Scientist: The target is an HTH MarR-type domain-containing protein from Actinomycetes: MTNTPADEAPRWLDEEERRAWLGLVGIMRRLEQALDTQLRGEGLTHFEYGVMAALSESPQRELRMSALAAYAEGSLSRLSQVVARLERKGYVHRRPDPADGRYTLATLTDEGYAKIVSAAPGHVAEVRRLVFDPLTKAQVRQLGHIGQRILHTIAPDHGDGVHRTDPSR

The starting binder is a nanobody, numbered sequentially along its chain: QVQLQESGGGLVQAGGSLRLSCAASGSTSSGMTVGWYRQAPGKQRELVAVILAGETSYADSVKGRFTISRDNAKNTVYLQMDSLRPEDTAVYYCNARYFFLLGPPYWGQGTQVTVSS

Where does it sit?

Colleague: Across target helices and neighboring loops. Binder L47 and V50 meet target P59, while binder L52, A53, F99 and F100 gather around target Y71. Binder R97 forms a salt bridge with target E57, and binder L101 touches target A53, E57 and A120. These structures are computed, and every verdict on binding is a prediction from a modeled interface, not a measurement.

Scientist: What does G54K do in CDR2?

Colleague: Predicted affinity decreases. The glycine grazes target G161, and the lysine only brushes target D157 and D160, without a salt bridge. The binder shifts, gaining contacts through E55 but losing some through its L52 and A53.

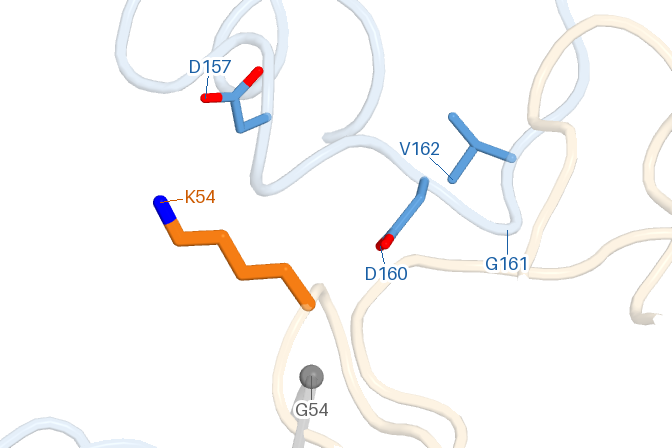
G54K, with the old residue gray and the new orange, near target D157, D160 and G161 in blue. Here and below, any dashes link polar atoms that lie close in one sampled model; some don't hold up in repeat predictions, and the text doesn't count them.

Scientist: And S30N/G54A, in CDR1 and CDR2?

Colleague: That also decreases predicted affinity. The original residues lightly touch target D160 and G161. The variant cannot be placed reliably, so contacts offer no explanation.

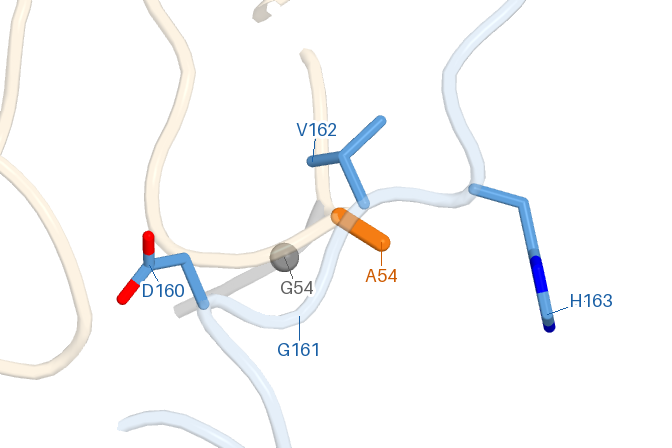
G54A laid onto the parent's pose, near target D160, G161 and V162.

Scientist: What about G54N alone?

Colleague: Predicted affinity decreases, again without a dependable pose. Glycine allows backbone shapes that other residues resist, which may matter in this version of CDR2. The starting design remains the parent.

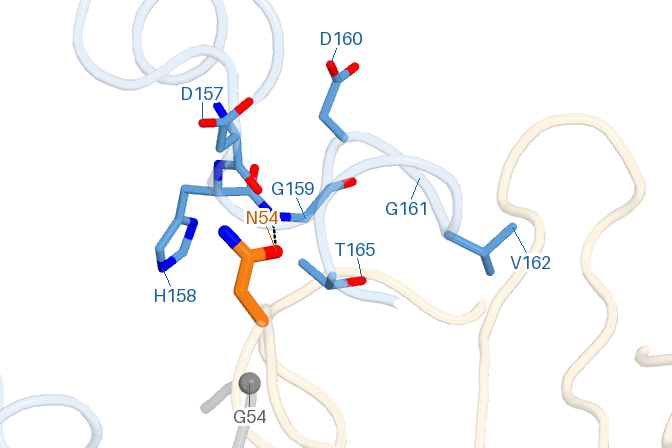
G54N beside target D157 through V162.

Scientist: How does T33N/F99Y fare, in CDR1 and CDR3?

Colleague: Predicted affinity is about level, so neither edit stays. Binder N33 turns a faint contact with target E57 into a hydrogen bond. However, Y99 only skims target Y71, where phenylalanine packs against it, and binder L52 loses target L63. Gains and losses may cancel.

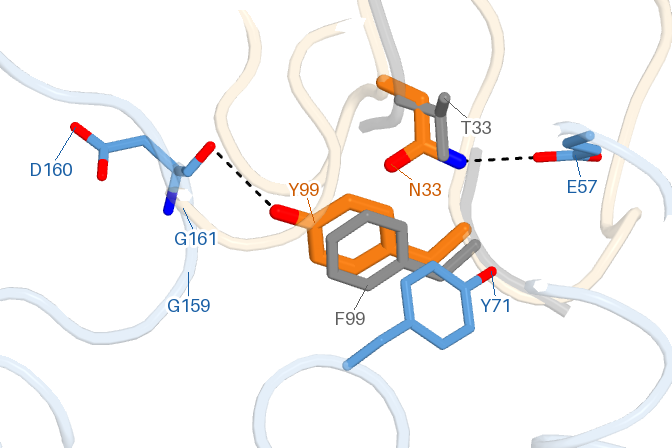
T33N/F99Y with target E57, Y71 and G159.

Scientist: What happens with S30W/L52Y?

Colleague: Predicted affinity increases, and this becomes the parent. W30 has no persistent contact, where serine grazes target D160. Binder L52 touches target A54, L63 and Y71, whereas Y52 keeps only Y71. As the pose shifts, binder E55, D60 and F99 gain target A70, Q60 and A54, respectively, while binder A53 loses its packing and F100 a backbone hydrogen bond. Pairing two aromatic rings may seat the binder better, but neither edit is tested alone.

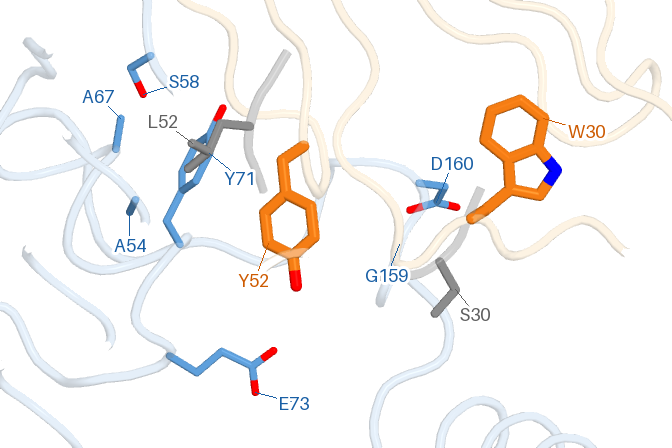
S30W/L52Y with target A54, Y71 and D160.

Scientist: From there, W30L/V50M?

Colleague: The pair decreases predicted affinity. Position 30 still lacks a steady partner. In CDR2, methionine extends valine's contact with target P59 to S58 and Y71, yet binder D60 loses target Q60 and binder L101 loses target A53. The longer side chain may disturb the fit elsewhere, though W30L could contribute.

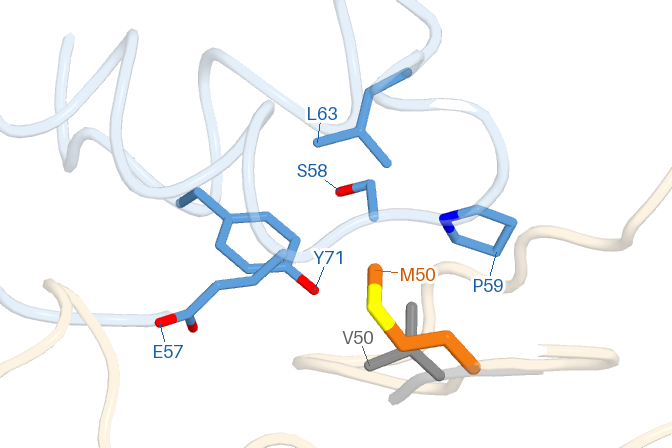
V50M among target S58, P59 and Y71.

Scientist: What of E55A/R97G, in CDR2 and CDR3?

Colleague: Predicted affinity decreases sharply. Binder A55 keeps the backbone hydrogen bond and packing with target Y71 but gives up target A67 and A70. G97 loses arginine's contact with target E57, and the pose moves. Removing a positive charge beside that glutamate is a plausible cost, but this variant cannot separate the edits.

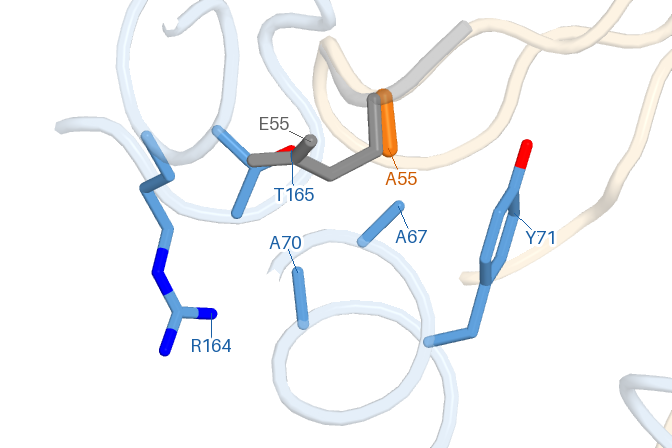
E55A beside target A67, A70 and Y71.

Scientist: And Y58S, in CDR2?

Colleague: There is little change in predicted affinity, and the parent stays. Tyrosine only grazes target P59, and serine grazes P59 and Q60, so the ring seems to contribute little.

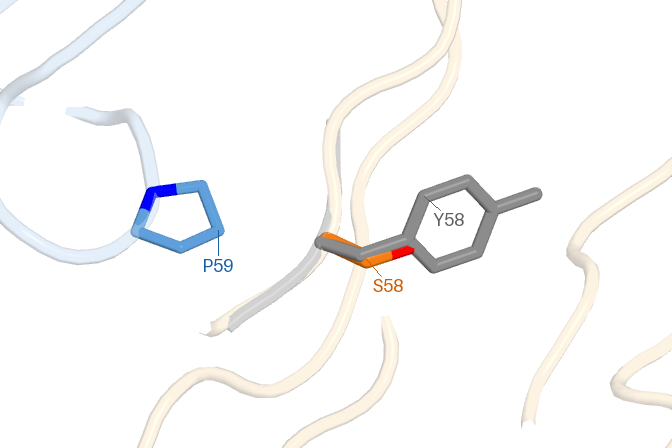
Y58S near target P59.

Scientist: Next door, what does S57R do?

Colleague: It decreases predicted affinity. Arginine keeps serine's contact with target P59 and adds L63, but binder E55 loses target A67 and A70, and binder D60 loses a hydrogen bond to target Q60. Those losses may outweigh the added reach.

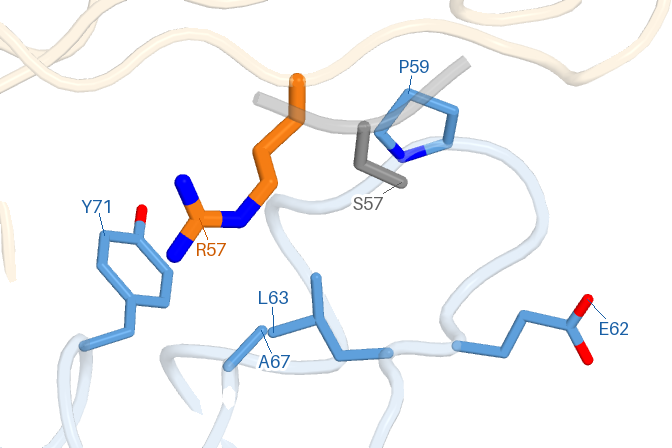
S57R with target P59, E62 and L63.

Scientist: How about E55F?

Colleague: Predicted affinity increases, making this the parent. Glutamate lies against target A67, A70 and Y71, with a backbone hydrogen bond to Y71. Phenylalanine drops that bond and A67, keeps A70 and Y71, and reaches target P167. Binder F100 also gains packing against target Y49. This largely nonpolar patch probably suits a ring better than a carboxylate, which is costly to pull out of water.

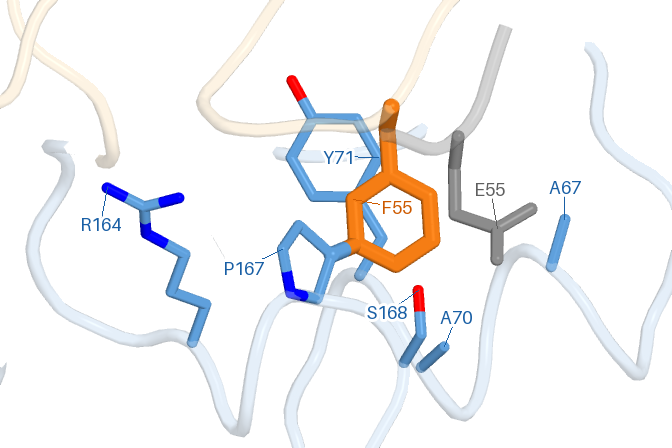
E55F with target A67, A70, Y71 and P167.

Scientist: What comes of F55Y/L101R?

Colleague: Predicted affinity holds about steady, and the parent is unchanged. Y55 touches the same residues as phenylalanine. In CDR3, R101 keeps leucine's contact with target I116 and trades target A120 for a hydrogen bond to target S56. Arginine's long hydrocarbon stem may partly stand in for leucine.

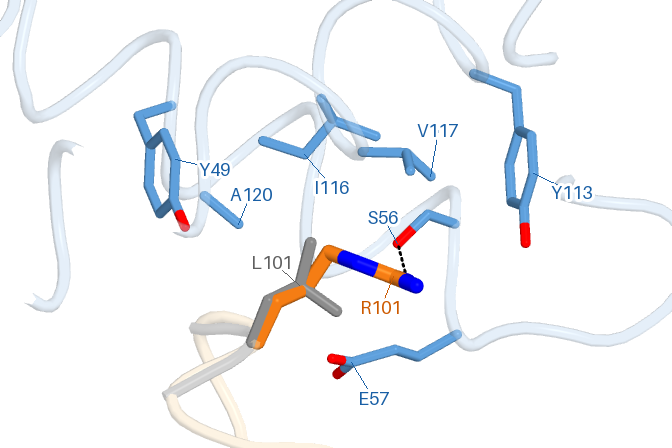
L101R among target S56, I116 and A120.

Scientist: And G54K/F99I?

Colleague: Together they increase predicted affinity and are carried forward. Where glycine has no steady contact, K54 brushes target D157 and G161. I99 keeps target Y71 but sheds phenylalanine's contacts with target A54 and E57. The pose shifts: binder W30 meets target H158, binder L101 gains a backbone hydrogen bond to target E57, and binder F100 loses its packing against target Y49.

Since G54K alone is unfavorable in the starting design, either the smaller isoleucine drives the gain or lysine behaves differently in its new surroundings. This pair cannot tell us which.

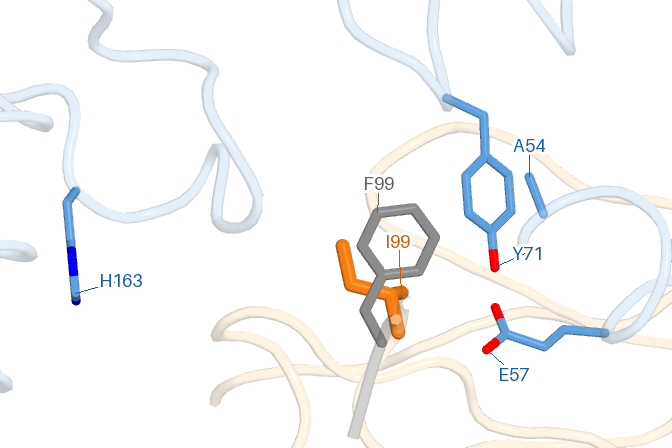
F99I with target A54, E57 and Y71.

Scientist: What does R97G do by itself?

Colleague: Predicted affinity decreases steeply. Arginine rests against target E57, which glycine scarcely reaches. Binder W30 also loses target H158, binder D60 a hydrogen bond to target Q60, and binder L101 its contact with target A53. A new backbone hydrogen bond from binder I99 to target E57 does not compensate. The arginine probably both complements the negative charge and steadies the wider interface.

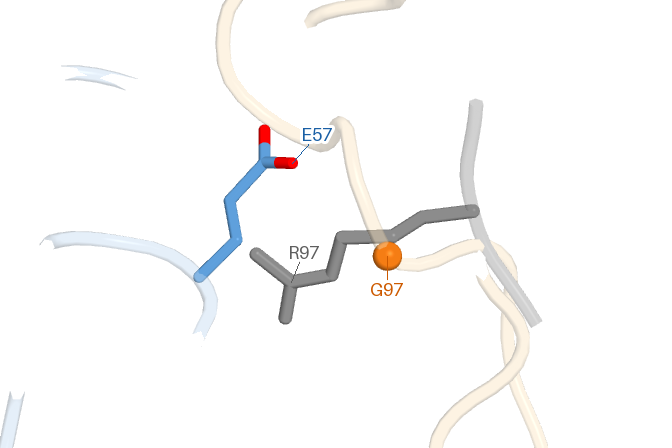
R97G beside target E57.

Scientist: And Y98K, one step along CDR3?

Colleague: It brings a large decrease in predicted affinity. Tyrosine only skims target E57, and the variant has no reliable pose, so contacts do not explain it. The ring may support the shape of CDR3.

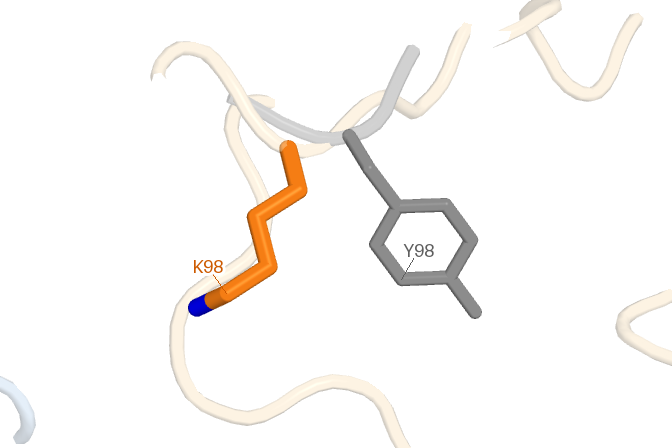
Y98K, with no target residue close enough to draw.

Scientist: How does S57E compare with the parent?

Colleague: Predicted affinity is much the same, so serine stays. Like arginine, glutamate adds target L63 to P59, while here binder L101 loses target A53 and its hydrogen bond to target E57. Reaching L63 thus brings no net benefit in either variant. Charge might explain their different outcomes, but their parents differ too.

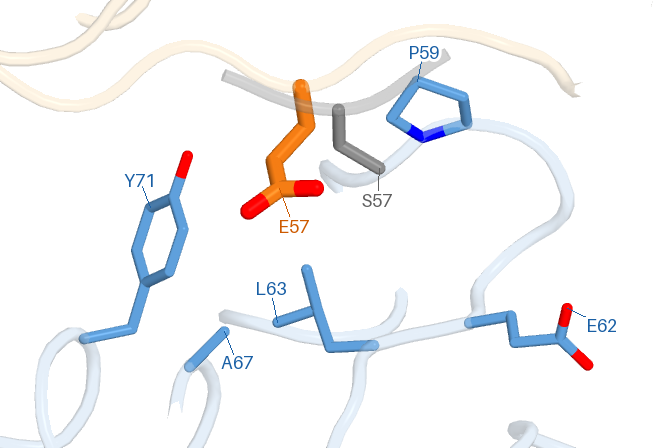
S57E with target P59, E62 and L63.

Scientist: What about A53N in the binder's CDR2?

Colleague: Predicted affinity hardly moves, and the edit is not kept. Alanine sits against target G159; asparagine hydrogen-bonds to that backbone and touches target H158. Binder S29 and W30 gain contacts too. The new bond may only repay the cost of stripping water from the amide.

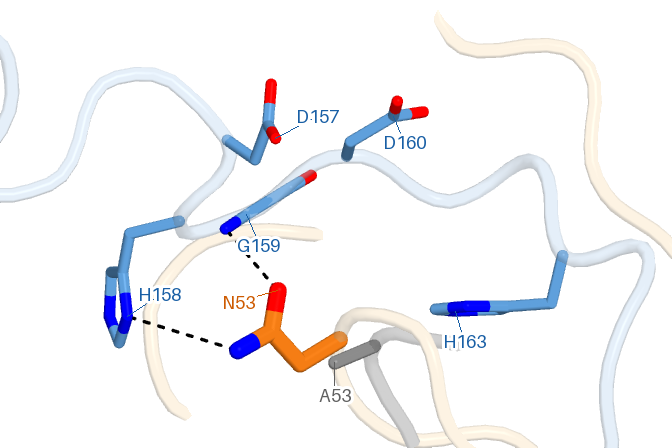
Binder A53N near target H158 and G159.

Scientist: And Y98E/L102A, both in CDR3?

Colleague: Predicted affinity decreases greatly. Before and after, position 98 merely grazes target E57 and position 102 target V124. Yet the pose shifts, binder F100 loses its backbone hydrogen bond to target Y49, and binder L101 leaves target I116. That fits a supporting role for Y98, though L102A or repulsion from target E57 may contribute.

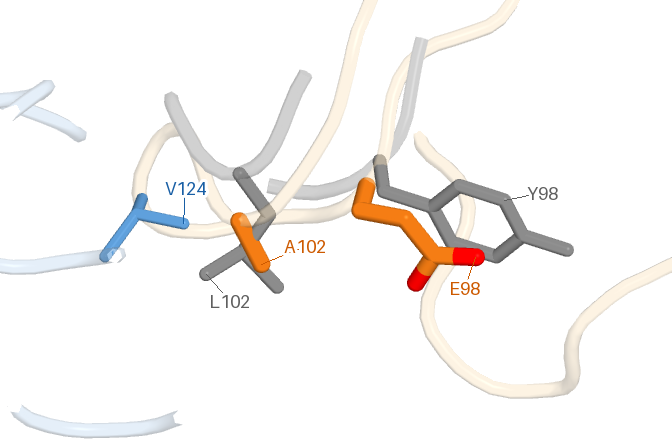
Y98E/L102A with target V124.

Scientist: Which design comes out best overall?

Colleague: The one carrying S30W/L52Y/G54K/E55F/F99I, with a confidently modeled interface and predicted affinity far above the start: QVQLQESGGGLVQAGGSLRLSCAASGSTSWGMTVGWYRQAPGKQRELVAVIYAKFTSYADSVKGRFTISRDNAKNTVYLQMDSLRPEDTAVYYCNARYIFLLGPPYWGQGTQVTVSS

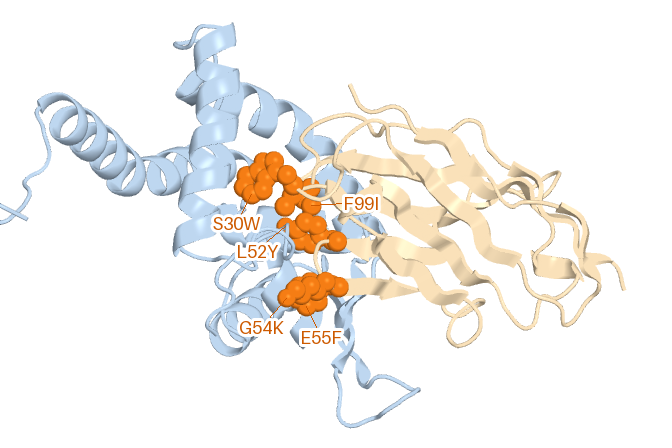
The final complex, with the target pale blue, the binder pale orange and side chains that differ from the start as orange spheres.

Scientist: So what does this target want from a binder?

Colleague: The predictions favor nonpolar and aromatic packing around target A70 and Y71, supplied by binder Y52, F55 and I99. The ring at 55 has the clearest support, since the other retained edits arrive in pairs. They also favor binder R97 against target E57, with F100 and L101 making backbone hydrogen bonds and a long side chain at 101 reaching target I116. Around these, binder L47, V50 and S57 cover target P59, binder D60 hydrogen-bonds to target Q60, and binder W30 lies against target Q148, L151 and H158.

On the binder, they disfavor glycine at 97, a charged replacement for Y98, arginine at 57 and possibly methionine at 50. Extra contacts alone do not ensure higher predicted affinity, and a residue that hardly touches the target may still be worth keeping.